# Nanobody variants against a 4Fe-4S Mo/W bis-MGD-type domain-containing protein

The target is a 4Fe-4S Mo/W bis-MGD-type domain-containing protein from Bacillota, or possibly one domain of it. Its binding site comprises a helix, a short strand and the adjoining loops.

Target sequence: MMEKELICVNCPVGCRLTAVIEDGRVISVEGNRCPRGKAYAETECIRPMRILTTTVRITGGIHRVLPVITTAEIPLDRMADAMKLIRTVTVKAPVAAGEVIIRNLLDTGVDLAASRSMDAV

Starting nanobody, numbered sequentially along the chain: QVQLQESGGGLVQPGGSLRLSCAASGFTISEYPISWVRQAPGEGREWVSTIATGDGDTYYADSVKGRFTIARDNVKNTLYLLMDSLKSDDTAVYYCARVATRKDGLQYWGQGTQVTVSS

Backbone model:
Amino acid sequence: MMEKELICVNCPVGCRLTAVIEDGRVISVEGNRCPRGKAYAETECIRPMRILTTTVRITGGIHRVLPVITTAEIPLDRMADAMKLIRTVTVKAPVAAGEVIIRNLLDTGVDLAASRSMDAV
Amino acid sequence: QVQLQESGGGLVQPGGSLRLSCAASGFTISEYPISWVRQAPGEGREWVSTIATGDGDTYYADSVKGRFTIARDNVKNTLYLLMDSLKSDDTAVYYCARVATRKDGLQYWGQGTQVTVSS
């Protein structure tokens, strides 16, 4: 049985949470003032989630790479593979900011989108 | 229209080798990134390898790097996965998938082929 302390990031209060972990599972959470704090602790203790920002290759624009961002968090343990997959993709200008570049990245249900636009030249 | 058909799976002993094939129709495989993805019983899908468009740079998950080789035959419009030094952890259904890109990017999957590595 292991205890971890975290700060909930789901509301401005920043509740201090205590999670009890046994056999790779969260069995209890204390200190949350709403259900989202409990859910946050359960996820963060077992499989951390993060936003991915990087670049993708692009042709026909002023630059050869285009900034991209995931539309939601993906598991931290998938980041290295996500970077490799993104290297396999080349897009053609123009691209609008917010445009989806890769749908359902690594079968996470999360898209990769352009974070900046680039006009065709 | 777009179809992907996997084949070549089977039962193999640990340390053995196997070659999977993915026949594509309805599109030219060199024009899209194509991946191998696997799913073991009771688990989520795990990315294995992708071959890029054009000149065909290859990328591998760390779990298979050095043991698996992805290749493409543009004449036969077929993707291959050569698997060497197979381990029990490689037991899964293997799918080939066209990577969904941009607004026209629908993700297409094959039916899968079973690979079983059994001691």
């Amino acid at each position: 049985m292991m205890e971890k302390e975290l700060i909930c990031v789901n509301c401005p209060v920043g509740c201090r949470l205590t999670a009890v972990i046994e056999d790779g599972r969260v069995i209890s959470v204390e200190g949350n003032r709403c259900p989202r704090g409990k859910a946050y602790a359960e996820t963060e203790c077992i499989r951390p989630m993060r936003i991915l920002t990087t670049t993708v290759r692009i042709t026909g624009g002023i630059h050869r790479v285009l900034p991209v961002i995931t539309t939601a968090e993906i598991p931290l343990d998938r980041m290295a593979d996500a970077m490799k997959l993104i290297r396999t993709v080349t897009v053609k200008a123009p691209v609008a900011a917010g445009e989806v570049i890769i749908r359902n990245l690594l079968d996470t249900g999360v898209d990769l989108a352009a974070s900046r636009s680039m006009d065709a030249v | 229209q777009v179809q992907l058909q996997e084949s070549g799976g089977g039962l193999v002993q640990p340390g053995g080798s196997l070659r999977l094939s993915c026949a594509a129709s309805g599109f030219t495989i060199s024009e899209y990134p194509i991946s191998w993805v696997r799913q073991a019983p009771g688990e989520g899908r795990e990315w294995v390898s992708t071959i890029a468009t054009g000149d065909g740079d290859t990328y591998y998950a760390d779990s298979v790097k050095g043991r698996f080789t992805i290749a493409r035959d543009n004449v036969k419009n077929t993707l291959y996965l050569l698997m060497d030094s197979l381990k029990s952890d490689d037991t899964a259904v293997y799918y080939c998938a066209r990577v969904a890109t941009r607004k026209d990017g629908l993700q297409y999957w094959g039916q899968g082929t079973q690979v079983t590595v059994s001691s």

All structures and outcomes in this ranked series of variants are computed from models of the interface, not measured.

Initially, the binder's Trp47, Thr50, Ala52 and Tyr59 cover the target helix from Asp81 to Thr88. Its framework residues Asp62 and Arg45 form salt bridges with target Lys84 and Asp107, respectively, while its third complementarity-determining region (CDR3) meets the strand and loops.

## Round 1: K103R/G105P

The binder bearing K103R/G105P is predicted to engage the target far less tightly than the starting design does. Binder Lys103 has no persistent contact, whereas the backbone of binder Gly105 hydrogen-bonds to target Arg103. The mutant cannot be placed reliably. Proline restricts the backbone and lacks an amide hydrogen, so it may distort CDR3, although its effect is not isolated.

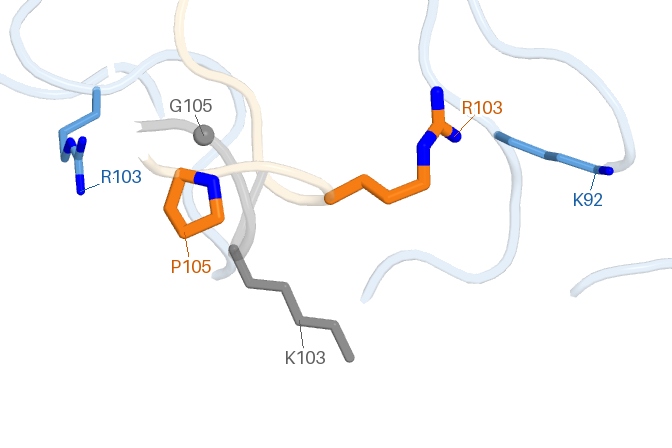
G105P and K103R near target Lys92 and Arg103, with old side chains in gray, new ones in orange and target residues in blue. The close-ups each come from a single predicted structure, whose polar contacts are dashed; some don't hold up in repeat predictions, and the text doesn't count them.

## Round 2: A100M

With A100M present, the binder's hold on the target is expected to tighten. Binder Ala100 shares a backbone hydrogen bond with target Arg103, while the methionine only grazes target Ile102.

The benefit may be indirect. Binder Lys103 takes over the backbone bond to target Arg103, binder Asp104 forms a salt bridge with that arginine, and binder Val99 settles against target Leu85. These gains apparently outweigh the polar contacts lost by binder Arg45, Gly105 and Gln107. A100M is carried forward.

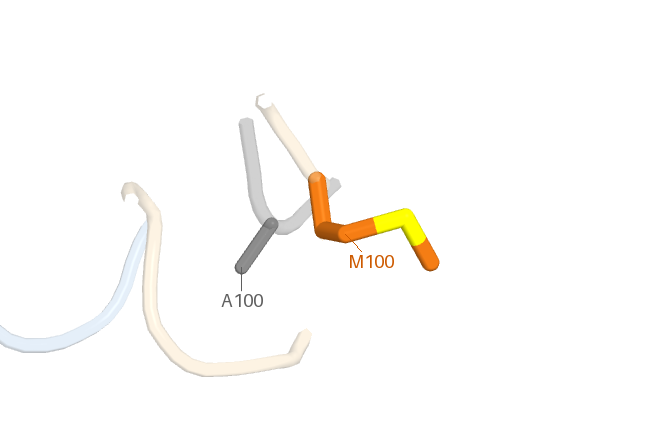
A100M, with no target residue near enough to be drawn.

## Round 3: E31D/K103E/L106V

The prediction makes E31D/K103E/L106V a large loss for binding relative to the best design so far. Binder position 31 has no stable contact in either form. Binder Glu103 lacks the lysine's backbone bond to target Arg103, and the shorter binder Val106 no longer reaches target Leu106. The salt bridge from binder Asp104 also disappears. CDR3 seems less well seated despite some new contacts, but no single mutation can be blamed.

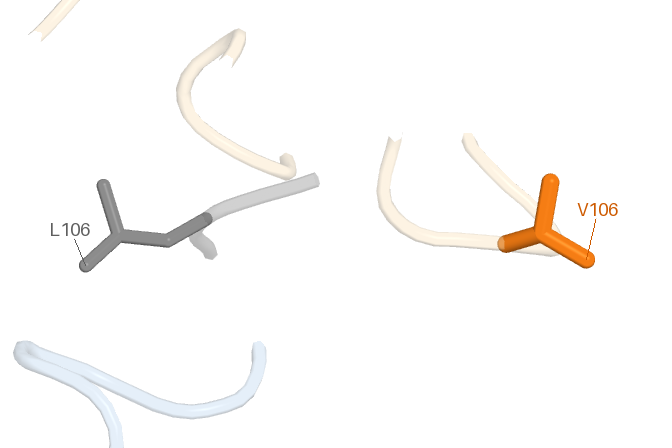
L106V, shown without target residues because none lies close enough.

## Round 4: Y59W/V99T/D104R

Y59W/V99T/D104R is computed to be strongly affinity-reducing. In the best design so far, binder Tyr59 lies across target Lys84, Arg87 and Thr88, binder Val99 touches target Leu85, and binder Asp104 pairs with target Arg103. No dependable complex emerges for the mutant. A larger ring, a hydroxyl beside leucine and a positive charge facing arginine are all plausible liabilities.

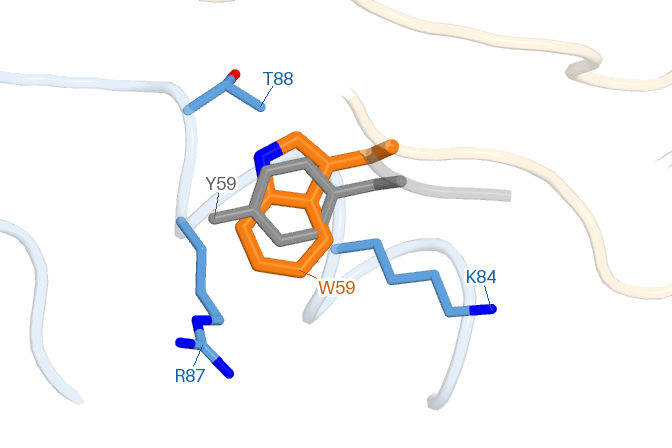
Y59W beside target Lys84, Arg87 and Thr88.

## Round 5: T50H/T101E/D104E

In the models, the T50H/T101E/D104E mutant looks like a long step backward. It replaces binder Thr50, which rests on target Leu85 and Thr88, and binder Thr101, which meets target Val89, and it lengthens the acidic partner of target Arg103. Its placement is uncertain, so explanations are tentative: histidine may crowd the helix, and glutamate may be unwelcome beside a nonpolar valine.

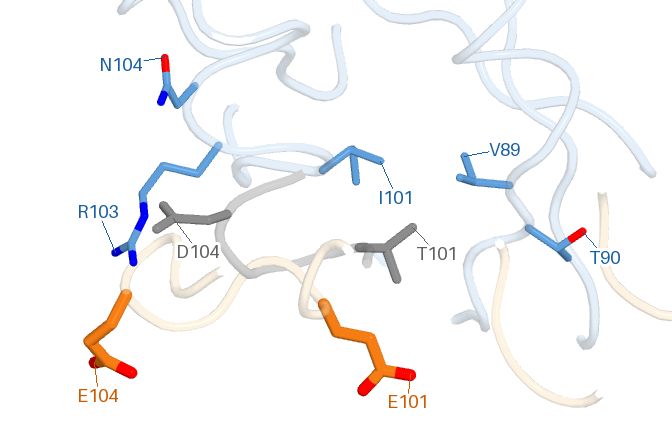
T101E and D104E with target Val89, Thr90, Ile101, Arg103 and Asn104.

## Round 6: L106R

The binder bearing L106R is predicted to engage the target far less tightly than the best design so far. The binder's Leu106 makes a hydrophobic contact with the target's own Leu106, and the arginine variant finds no convincing orientation. In this background, exchanging that contact for a long, charged side chain apparently unsettles CDR3.

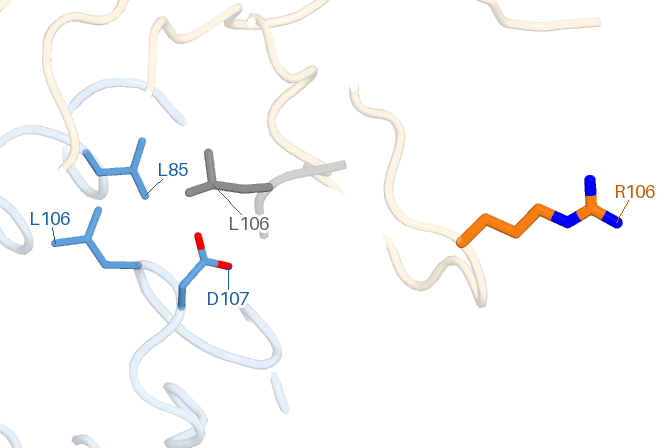
L106R near target Leu85, Leu106 and Asp107.

## Round 7: Y59D/R102Y/K103I

With Y59D/R102Y/K103I present, the binder's hold is expected to loosen sharply. Binder Arg102 ordinarily pairs with target Glu99 and hydrogen-bonds to the target backbone at Lys92, Pro94 and Ile101. Tyrosine cannot supply its charge, aspartate removes the binder's aromatic cover from the helix, and isoleucine might disturb the backbone bond to target Arg103. Without a trustworthy model of the complex, these remain inferences.

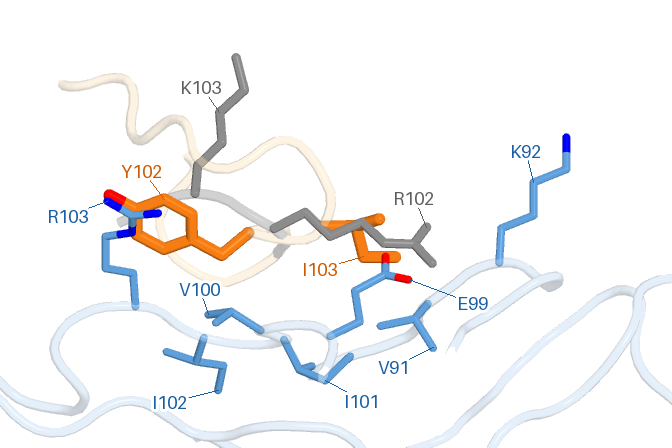
R102Y and K103I with target Val91, Lys92 and Glu99 through Arg103.

## Round 8: A52I

The prediction makes A52I a large loss for binding. Binder Ala52 only brushes target Thr88, yet with isoleucine the binder has no well-defined position on the target. A light contact need not imply spare room, and the branched side chain is probably too bulky here.

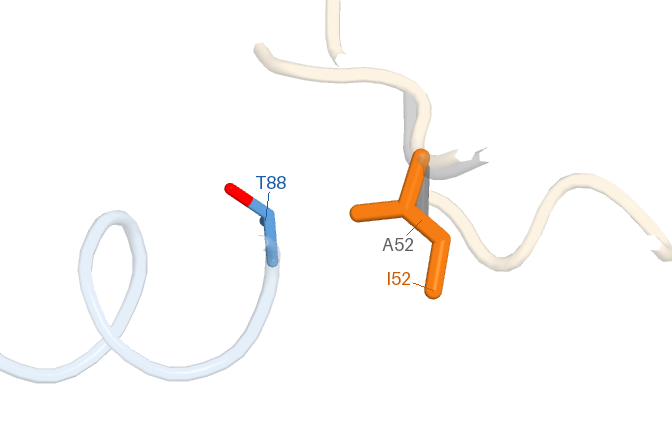
A52I beside target Thr88.

## Round 9: T101V/L106R

T101V/L106R is computed to be affinity-enhancing. The binder shifts, and where its Thr101 meets target Val89, its new Val101 lies against target Val100 and Ile101 and forms a backbone hydrogen bond with the latter. Binder Arg106 gives up target Leu106 and only skims target Arg103. Binder Met100 gains contact with target Val91, although binder Arg102 loses its bonds to target Lys92, Pro94 and Glu99.

Because L106R alone fares badly, T101V appears to make the difference, plausibly because replacing a hydroxyl with a methyl suits this nonpolar patch. Both mutations join A100M in the best design so far.

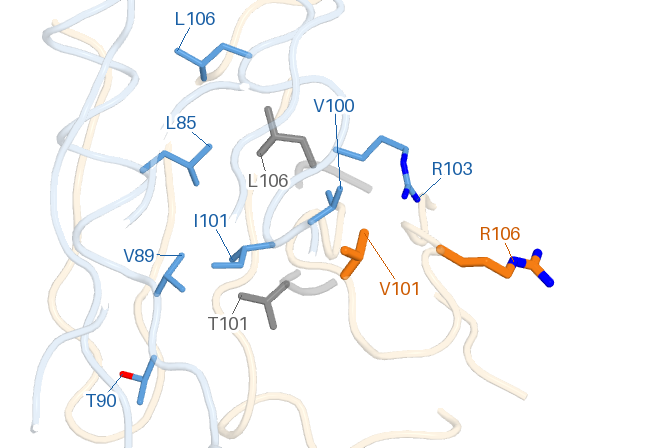
T101V and L106R among target residues including Val89, Val100, Ile101, Arg103 and Leu106.

## Round 10: A52S/V101T

In the models, the A52S/V101T mutant looks like a major setback. It adds a hydroxyl beside target Thr88 and restores another where binder Val101 meets target Val100 and Ile101. The complex cannot be modelled with confidence. As in round 6, the binder combines Thr101 with Arg106, which casts suspicion on the reversion, though serine may contribute.

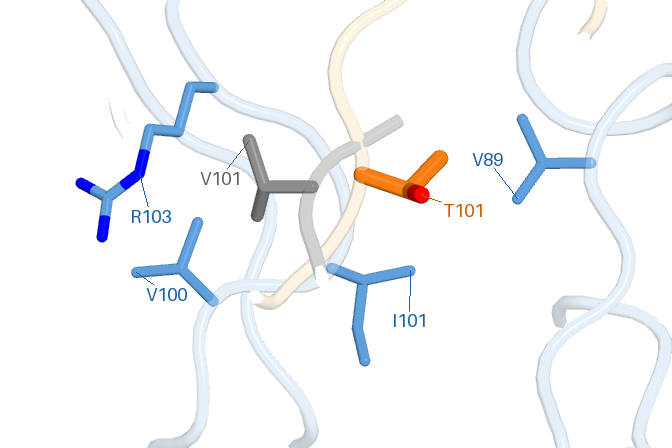
V101T with target Val89, Val100, Ile101 and Arg103.

## Round 11: A52S/V99F

The binder bearing A52S/V99F is predicted to engage the target less tightly than the best design so far. Both positions keep their partners, with serine against target Thr88 and phenylalanine against target Leu85, and binder Arg102 even regains its bonds to target Lys92 and Glu99. The contacts therefore do not explain the decline.

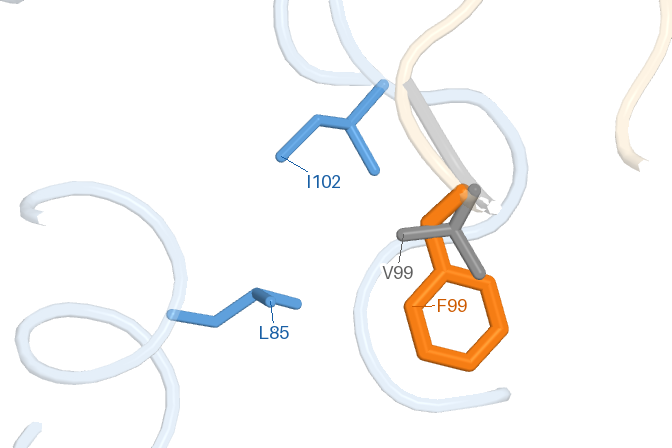
V99F near target Leu85 and Ile102.

## Round 12: Y59F/V101I/R106N

With Y59F/V101I/R106N present, the binder's hold is expected to loosen greatly. Binder Phe59 preserves the tyrosine's contacts with the helix, but the binder shifts. Its Ile101 meets target Val89 instead of target Val100 and Ile101, and its Asn106 has no lasting partner. Binder Pro33, Met100 and Gln107 lose contacts with target Val89, Val91 and Arg103, respectively. The CDR3 mutations seem the likelier cause, though neither is isolated.

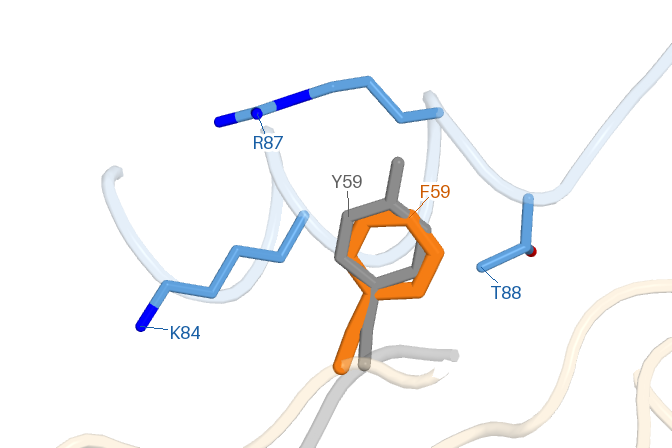
Y59F beside target Lys84, Arg87 and Thr88.

## Round 13: T58P/M100A/G105L

The prediction makes T58P/M100A/G105L a gain for binding. Binder position 58 has no steady partner before or after. The restored binder Ala100 trades methionine's contact with target Val91 for packing and a backbone hydrogen bond with target Arg103. Binder Leu105 replaces glycine's hydrogen bond with packing against target Val100 and Arg103.

Binder Val101 moves from target Val100 to target Val89 and loses its backbone bond, while binder Arg102 again reaches the target backbone at Lys92 and Pro94. Added nonpolar contact and a better-seated arginine may explain the gain, which belongs to the combination. All three mutations are carried forward.

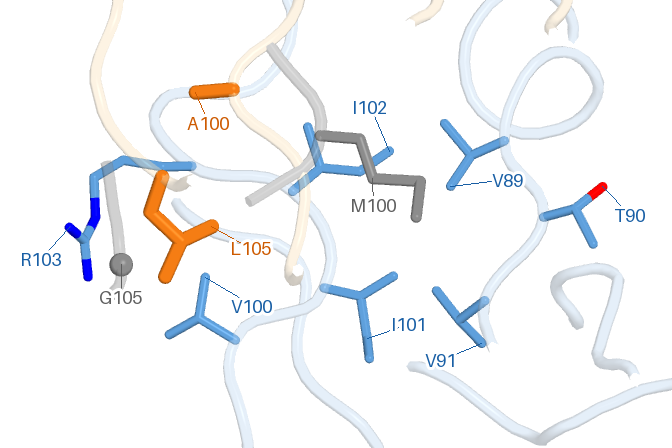
M100A and G105L with target Val89 through Val91 and Val100 through Arg103.

## Round 14: A52S

A52S alone is computed to be essentially affinity-neutral. Serine rests against target Thr88 just as alanine does. Together with the isoleucine result, this suggests that size matters more than polarity here, and that the accompanying mutations drive the losses in rounds 10 and 11, although the backgrounds differ. Alanine is retained.

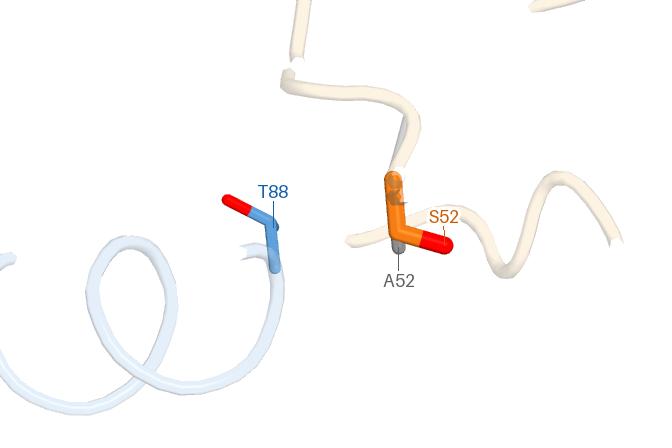
A52S beside target Thr88.

## Round 15: R102D

In the models, the R102D mutant looks like a severe step backward. Aspartate keeps the contact with target Val91 and the backbone bond to target Ile101. However, it loses the arginine's hydrogen bonds to target Lys92 and Pro94 and its packing against target Val95 and Ile101, and the salt bridge to target Glu99 becomes an encounter between like charges. Both reach and positive charge appear to matter.

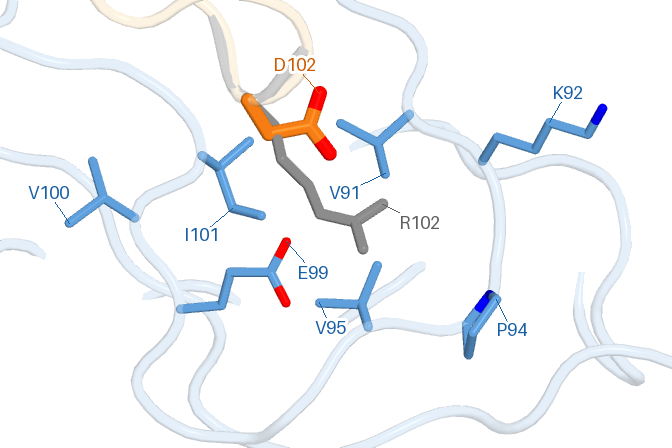
R102D among target residues including Val91, Lys92, Pro94, Val95, Glu99 and Ile101.

## Round 16: S35W/V101K/R102D

The binder bearing S35W/V101K/R102D is predicted to engage the target far less tightly than the best design so far. It adopts a different orientation. Binder Ser35 only grazes target Leu85, whereas the tryptophan lies against target Ile69, Gly98 and Ala113. Binder Lys101 and Asp102 leave their former partners for the vicinity of target Asp111, which the aspartate should repel. The tryptophan's contacts apparently cannot compensate for the lost CDR3 network.

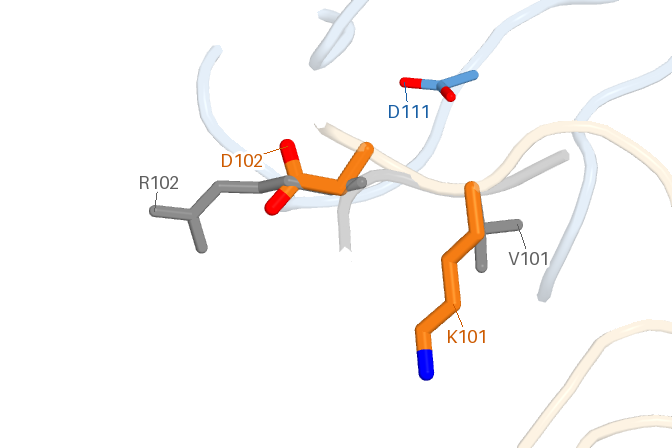
R102D and V101K near target Asp111.

## Round 17: T53R

With T53R present, the binder's hold is expected to stay about the same. Binder Thr53 lightly touches target Thr88 and Thr90, and the arginine brushes only the former. Binder Arg102 adds packing against target Glu99 without evident benefit. Position 53 of the binder seems peripheral enough to tolerate a long side chain, and threonine is retained.

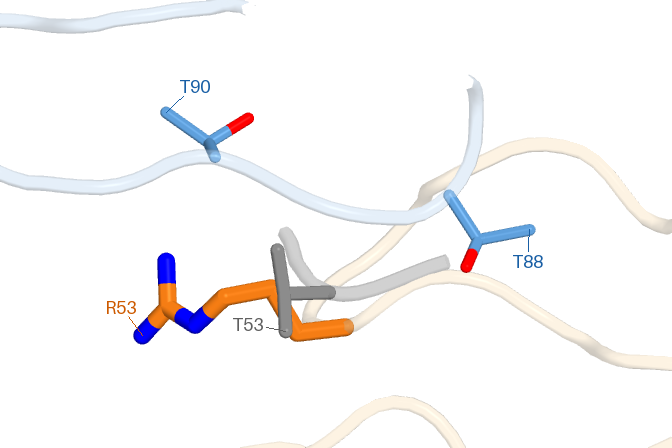
T53R near target Thr88 and Thr90.

## The T58P/T101V/G105L/L106R design

The best design overall is that of round 13, which is predicted to bind far better than the start and has a confidently modelled interface. With alanine restored at binder position 100, its net mutations are T58P/T101V/G105L/L106R.

Final sequence: QVQLQESGGGLVQPGGSLRLSCAASGFTISEYPISWVRQAPGEGREWVSTIATGDGDPYYADSVKGRFTIARDNVKNTLYLLMDSLKSDDTAVYYCARVAVRKDLRQYWGQGTQVTVSS

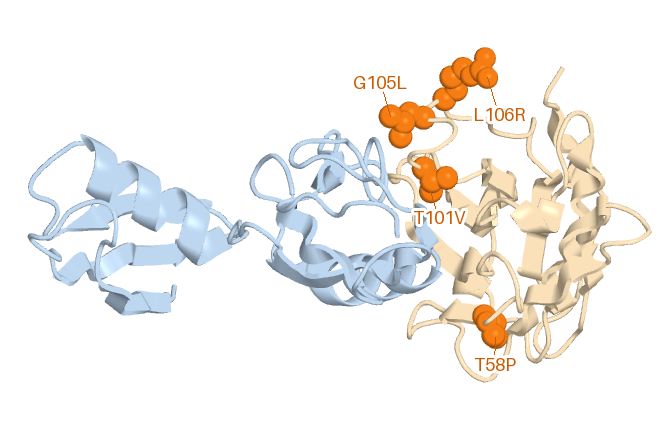
The final complex, with the target in pale blue, the binder in pale orange and side chains that differ from the start as orange spheres.

## What this target wants from a binder

The predictions favor a CDR3 anchored by arginine at position 102, long enough to reach the target backbone at Lys92 and Pro94 and charged to complement target Glu99. Around it they favor nonpolar residues: binder Val101 against target Val89, and binder Leu105 against target Val100 and Arg103, combined with binder Ala100, whose backbone bonds to that arginine. Binder Pro58 and Arg106 have no demonstrated benefit of their own.

Along the target helix, the favored design keeps the binder's aromatic Trp47 and Tyr59, its compact Thr50 and a small residue at position 52, where alanine or serine serves. Salt bridges from binder Asp62 to target Lys84 and from binder Arg45 to target Asp107 complete the interface.

The predictions disfavor aspartate at binder position 102, bulk at 52, and arginine at 106 while 101 remains threonine. Less certainly, because the evidence comes from combined mutations, they also disfavor proline at binder position 105, a charged residue at 101 and phenylalanine at 99.